Substitutions at the interface of a minibinder and a Piroplasmida sulfhydryl oxidase

The target is a sulfhydryl oxidase from Piroplasmida, or possibly one domain of it: MVWLFSYIKDAFKRCEDAACRDEHDPSLVASATGTTLPPTRSELGRAGWLYLHSLAANFPDNPTELDSLRVKAWCYSFAELYPCHICKDGLVEIYKRIPPVTDNRRQFLLWTHDLHNAVNRDLSYPVFNATYEDLLRKYGPGGNV

The starting design is a minibinder of 67 residues: NSEEDKEEKEFLEERLKELKEEKAEAEKKIKKASGKEKSNLEFRLMPINSEIELTEVMLKELDKKNN

Backbone model:
């Protein structure tokens, strides 16, 4: 076991919900064989980023005013309803600095990248440098963007 | 269809009224608050304002459709 990684995780307040744990309770893992356990914080986060980046990469290049307003409202609800109390508090603080930008696909997708890096920075994880084109290639409908 | 649009308009008008009341209540609390409590209340205004703006545009679109 890498105690430095565990120590770093403990230096950031852990979420007390099961979905917020970075790893499962050892007794639960042993009894559940790993296939029926609630998602860990890391699993929830990866799924959340996959969804958020994909949502933005498939957002219209020239959205209607309603499209932009709907997805902005969704972004606030997503943060407020995020099923990890400590993660939610962190998202709220970042939203204050970097509020959702949903005017078009480019701005929205780049905002999701900035948000992701801000979260990674708060967790002392590496940040990523990606261009808009890199993000579209990874999360968009292929080479048609 | 005009009947569905009328029901949607009434729903959106009631929702808008509720949102504006929630906004006014939050603003009252902000005036009395300081520090982190004030910052948290000010954040809560952001989703409220976003939903007000959305609801207002939705009502405008219904009025255009029916005029």
């Amino acid at each position: 076991m890498v105690w430095l990684f565990s120590y770093i995780k403990d230096a950031f307040k852990r979420c007390e919900d099961a979905a917020c744990r970075d790893e499962h309770d050892p007794s639960l893992v042993a009894s559940a064989t790993g296939t029926t356990l609630p998602p860990t914080r890391s699993e929830l986060g990866r799924a959340g980023w996959l969804y958020l980046h994909s949502l933005a990469a498939n957002f219209p290049d020239n959205p209607t005013e309603l499209d932009s307003l709907r997805v902005k409202a969704w972004c606030y609800s997503f943060a407020e309803l995020y099923p990890c109390h400590i993660c939610k508090d962190g998202l709220v603080e970042i939203y204050k600095r970097i509020p959702p930008v949903t005017d078009n696909r480019r701005q929205f997708l780049l905002w999701t990248h900035d948000l992701h890096n801000a979260v990674n920075r708060d967790l002392s994880y590496p940040v990523f440098n990606a261009t808009y084109e890199d993000l579209l290639r990874k999360y968009g409908p292929g080479g048609n963007v | 269809n005009s009947e569905e649009d009328k029901e949607e308009k009434e729903f959106l008008e009631e929702r808008l009224k509720e949102l504006k009341e929630e906004k006014a209540e939050a603003e009252k609390k902000i005036k009395k608050a300081s520090g982190k409590e004030k910052s948290n209340l000010e954040f809560r205004l952001m989703p409220i304002n976003s939903e007000i703006e959305l609801t207002e545009v939705m009502l405008k679109e219904l009025d255009k459709k029916n005029n």

Every structure and outcome described here is computed rather than measured.

The binder lays its second helix across a largely helical site. At one end, binder E53, L54 and V57 gather around target L69, near E65, L66 and R70. In the middle, binder M46, P47 and S50 meet target Y76. At the other end, binder F43 reaches target V92, Y95 and K96. Each mutant is made from the best design so far, called the template, and compared with it. All substituted positions belong to the binder.

(1) The first mutant has S to R at position 50 and E to Q at position 53. S50 rests on target Y76, while E53 touches target L69 and lies near the like charge of E65. Interaction is predicted to be strongly disfavoured. No reliable binding arrangement emerges, perhaps because arginine is too large for the space beside Y76.

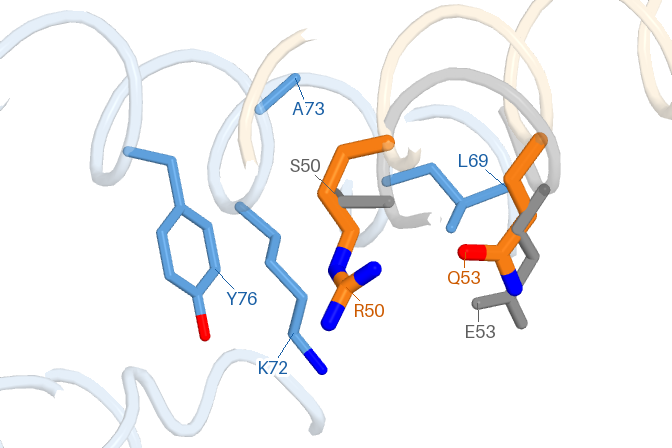
S to R at 50 and E to Q at 53 near target L69, K72, A73 and Y76, with old side chains gray, new ones orange and target residues blue. Only one of the repeated predictions is pictured each time, with dashes for its possible hydrogen bonds; the text goes by what most predictions agree on, which may be fewer bonds.

(2) E to A at position 53 accompanies L to Y at position 54. Both original residues touch target L69, and L54 also meets R70. The modelled hold on the target is looser. A53 stays on L69, while Y54 contacts target L66, L69 and R70, hydrogen bonding to the last. The binder shifts and its S50 leaves target Y76, suggesting that accommodating the ring disturbs the central packing.

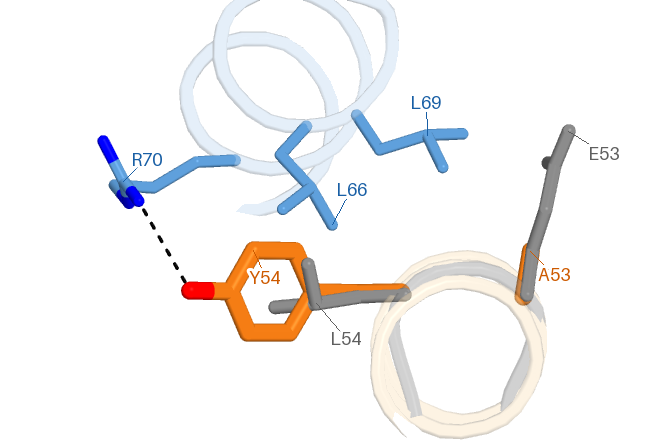
L to Y at 54 and E to A at 53 near target L66, L69 and R70, with the old binder overlaid on the new pose.

(3) E to H at position 53 joins M to F at position 58. E53 lies on target L69, whereas M58 only grazes target L66 and R70. Predicted affinity declines sharply. The binder cannot be placed with confidence, so no contacts show which ring is poorly tolerated.

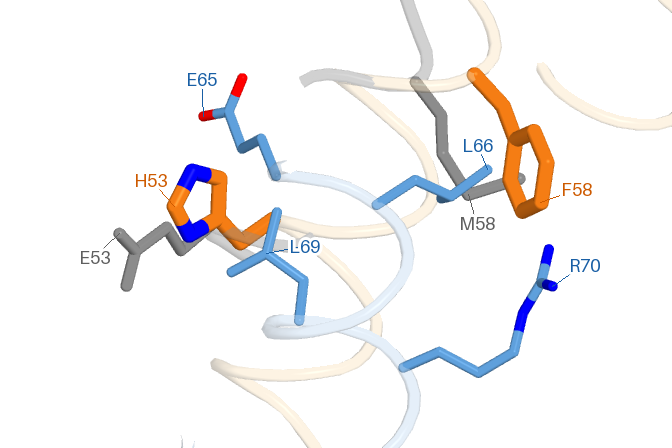
E to H at 53 and M to F at 58 near target E65, L66, L69 and R70.

(4) This mutant has F to N at position 43 and L to N at position 54. F43 contacts target Y76, V92, Y95 and K96, and L54 contacts L69 and R70. Computed binding deteriorates greatly, and the pose becomes uncertain. Small polar amides probably cannot replace the hydrophobic packing at both ends of the site.

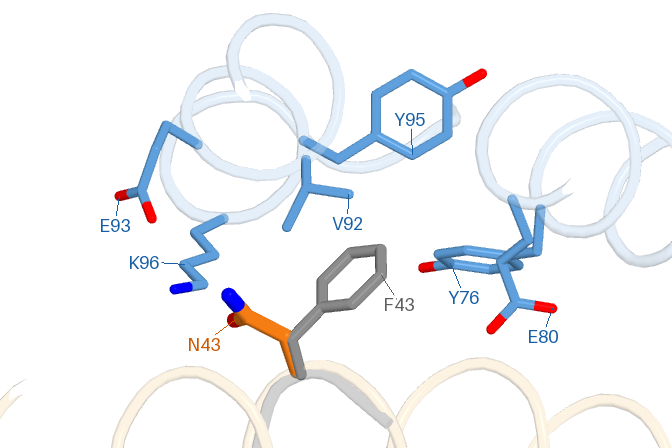
F to N at 43, overlaid on the earlier pose, near target Y76, V92, Y95 and K96.

(5) N to I at position 40 comes with L to E at position 54. N40 hydrogen bonds to target K96, and L54 rests on L69 and R70. Binding drops steeply in the model, with no dependable pose. Although glutamate could pair with R70, burying its charge against L69 may cost more.

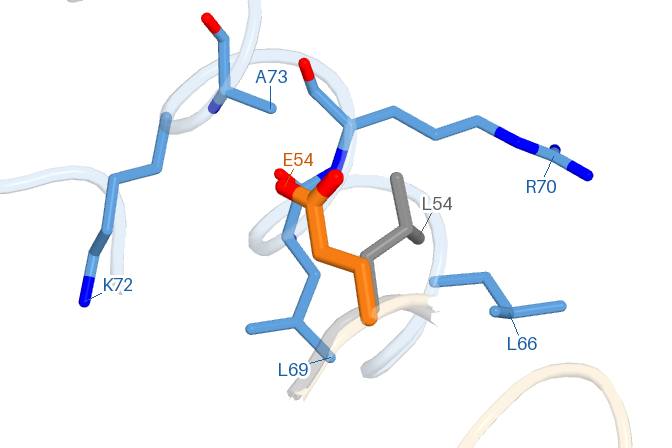
L to E at 54, overlaid on the earlier pose, near target L66, L69 and R70.

(6) E to H at position 51 joins V to F at position 57. E51 has no stable partner, while V57 touches target E65, L66 and L69. Interaction is predicted to be strongly favoured, and this mutant becomes the template. H51 lies against target A73 and hydrogen bonds to S77, and F57 meets the same residues as valine with a larger surface. Either may supply the gain. Binder F43 also exchanges target Y95 for K88 and L91.

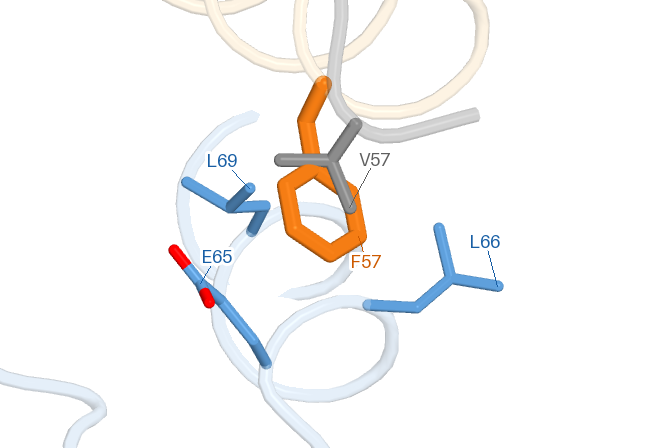
V to F at 57 near target E65, L66 and L69.

(7) S to G at position 39 accompanies R to N at position 44. S39 brushes target V92, and R44 lies against E80. The predicted hold is much looser. G39 makes no lasting contact, N44 still touches E80, and binder P47 leaves target S77. Glycine may destabilise the helix, while asparagine removes a positive charge beside an acidic residue.

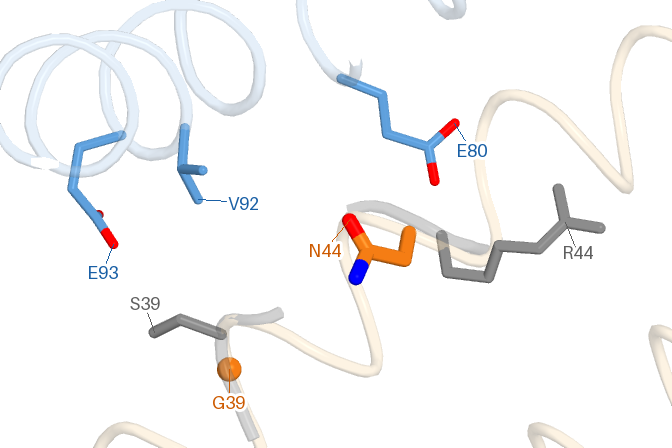
R to N at 44 and S to G at 39 near target E80, V92 and E93.

(8) This mutant has E to W at position 42 and S to I at position 50. E42 forms a salt bridge with target K96, and S50 touches A73 and Y76. Expected affinity falls far below the template's. W42 rests on K96, I50 adds target K72, and binder M46 and P47 lose some packing. The missing salt bridge and crowding near Y76 are both plausible causes.

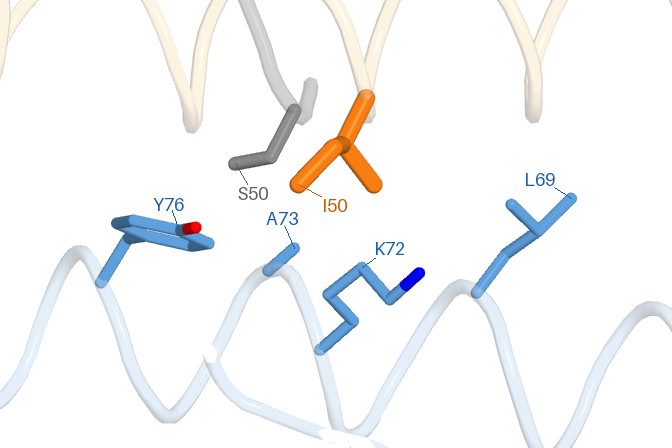
S to I at 50 near target L69, K72, A73 and Y76.

(9) M to V at position 46 comes with E to D at position 53. M46 spans target Y76, V92, Y95 and K96, while E53 touches L69 and pairs with K72. Modelled binding deteriorates greatly. The binder shifts, V46 retains only Y76, and D53 loses the salt bridge and scarcely reaches L69. Both replacements keep the general chemistry but appear too short.

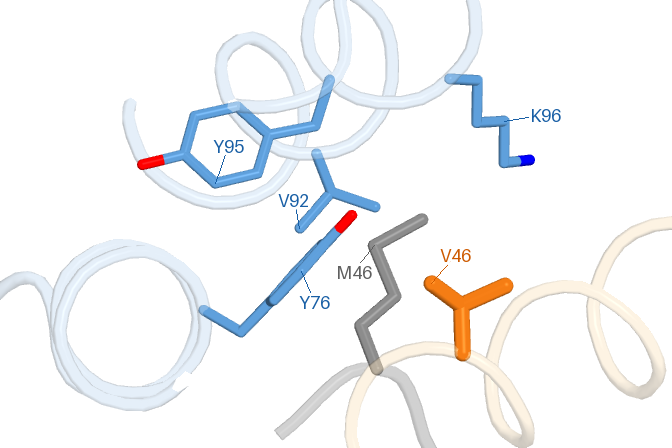
M to V at 46 near target Y76, V92, Y95 and K96.

(10) R to M at position 44 joins L to F at position 54. R44 touches target E80, and L54 touches L69 and R70. Binding drops sharply in the model, leaving no trustworthy pose. Methionine gives up the charge near E80, and phenylalanine, like tyrosine earlier, may fit poorly in place of leucine.

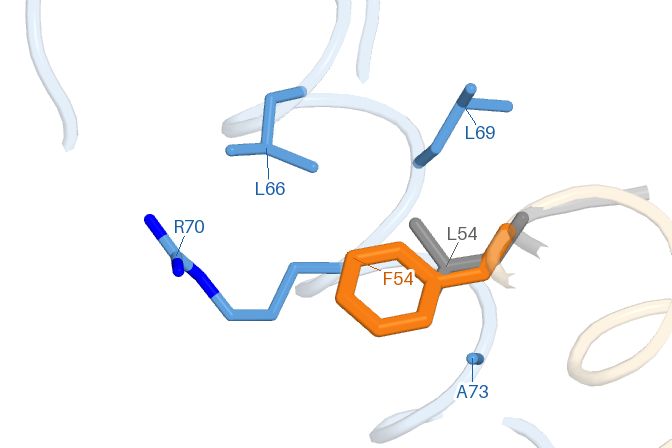
L to F at 54 near target L66, L69, R70 and A73.

(11) E to D at position 42 accompanies M to P at position 46. E42 pairs with target K96, which M46 also touches along with Y76, V92 and Y95. Interaction is expected to be strongly disfavoured. In a shifted pose, D42 has no stable partner and P46 keeps only Y76. Lost reach is again a likely cause, and proline may also distort the helix.

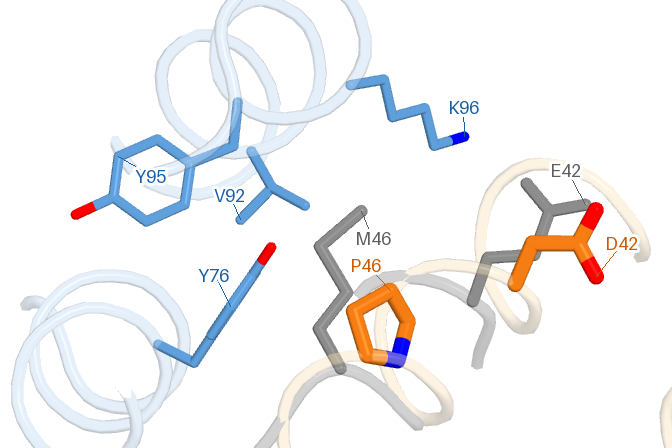
M to P at 46 and E to D at 42 near target Y76, V92, Y95 and K96.

(12) This mutant has P to H at position 47 and S to V at position 50. P47 touches target Y76, S77 and E80, and S50 touches A73 and Y76. The computed hold is about the same, so the template stays. H47 hydrogen bonds to S77 and E80, and V50 adds target K72. Packing lost by binder F43 and M46 may offset these gains.

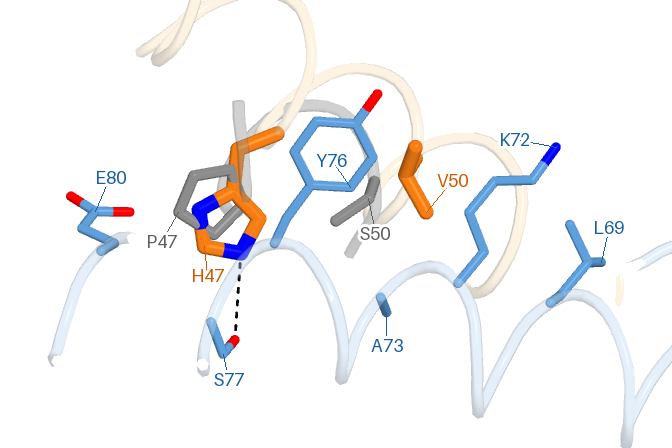
P to H at 47 and S to V at 50 near target K72, Y76, S77 and E80.

(13) H to Q at position 51 comes with L to S at position 54. H51 engages target A73 and S77, and L54 covers L69 and R70. Predicted affinity declines steeply, and the binder has no reliable placement. Serine probably leaves the nonpolar surface uncovered, though the loss of histidine may also contribute.

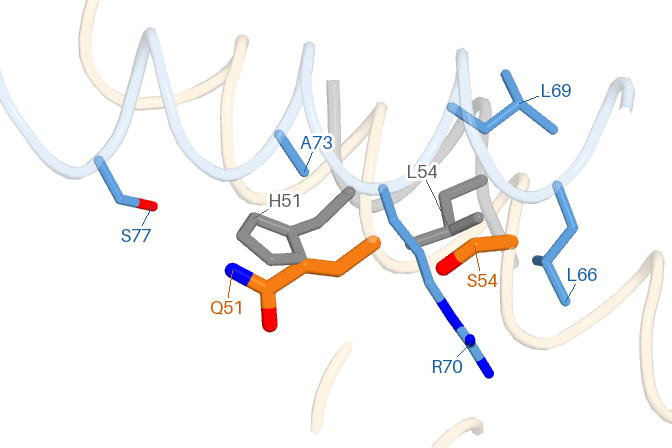
L to S at 54 and H to Q at 51 near target L69, R70, A73 and S77.

(14) E to A at position 53 joins F to H at position 57. E53 touches target L69 and pairs with K72, while F57 covers E65, L66 and L69. Computed binding deteriorates greatly. H57 keeps these neighbours, but A53 hardly meets L69, and the salt bridges to target K72 and K96 disappear. Lost charge pairing and a more polar ring could each matter.

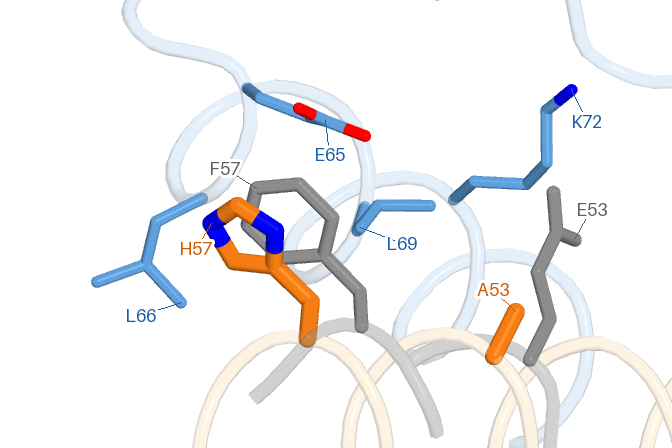
F to H at 57 and E to A at 53 near target E65, L66, L69 and K72.

(15) R to S at position 44 accompanies L to D at position 54. R44 lies on target E80, and L54 on L69 and R70. Binding drops heavily in the model, and no convincing pose is found. Aspartate would bring charge against L69, while serine probably cannot reach E80.

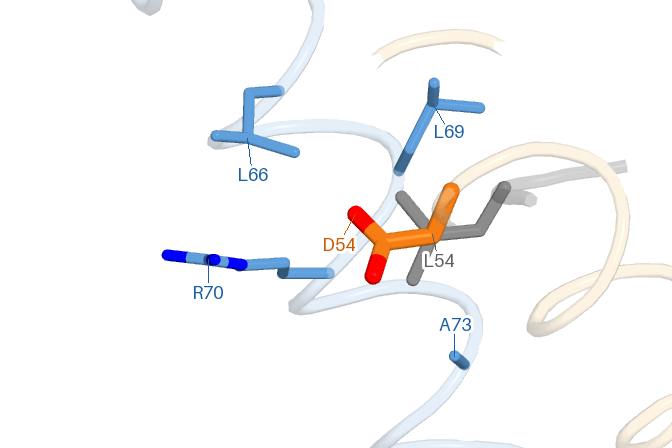
L to D at 54 near target L66, L69, R70 and A73.

(16) This mutant has N to Y at position 40 and P to G at position 47. N40 skims target D89, and P47 touches Y76, S77 and E80. Interaction is predicted to be favoured, and both substitutions enter the template. Y40 rests on target V92, while G47 only grazes Y76. Binder F43 regains Y76, and binder S39 hydrogen bonds to target E93 and K96. The added ring may help, or removing proline may let the helix settle.

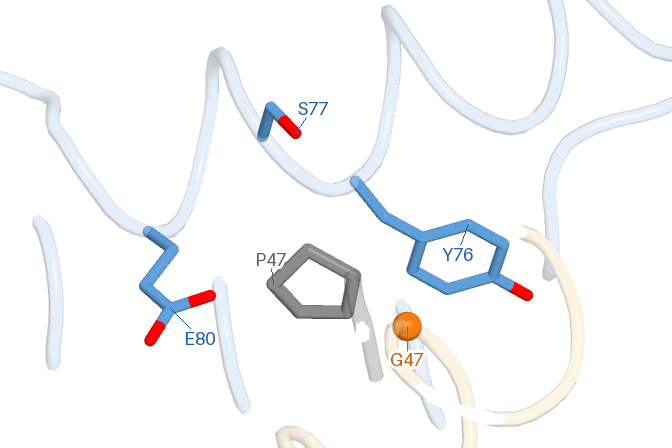
P to G at 47 near target Y76, S77 and E80.

(17) E to M at position 42 comes with H to F at position 51. E42 packs against target K96 and pairs with its charge, while H51 touches A73 and hydrogen bonds to S77. The modelled hold is looser. M42 and F51 preserve the packing but lose both polar interactions, which probably explains the decline.

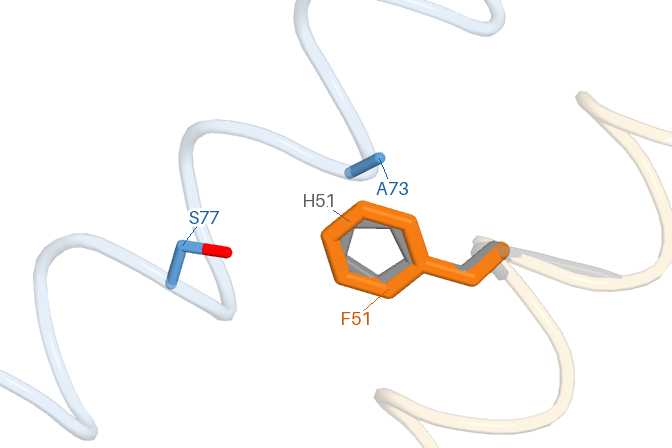
H to F at 51 near target A73 and S77.

The best design is mutant 16, carrying Y40, G47, H51 and F57: NSEEDKEEKEFLEERLKELKEEKAEAEKKIKKASGKEKSYLEFRLMGINSHIELTEFMLKELDKKNN

Its interface is modelled with confidence, and it is predicted to bind far better than the starting design.

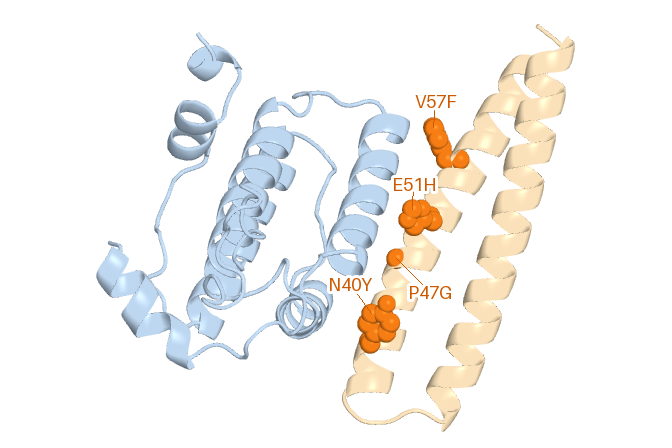
The final complex, with the target pale blue, the binder pale orange and side chains that differ from the start as orange spheres.

Against this target, the predictions favour a helix with two hydrophobic groups. Binder F43 and M46, joined by Y40, cover the surface around target Y76, V92 and Y95, while binder L54 and F57 cover the region of target L66 and L69. Between them, histidine at 51 offers both packing and a hydrogen bond to target S77. Long charged side chains flank this core, with binder K36, E42, R44 and E53 pairing with target D89, K96, E80 and K72, respectively. The best design has small residues at 47 and 50, although histidine and valine together are tolerated there.

The predictions argue against shortening the side chains at 42, 44, 46 and 53, removing the flanking charges, placing polar residues at 43 or 57, and replacing L54 with polar, acidic or aromatic residues. Because every mutant carries two substitutions, each preference at a single position remains an inference.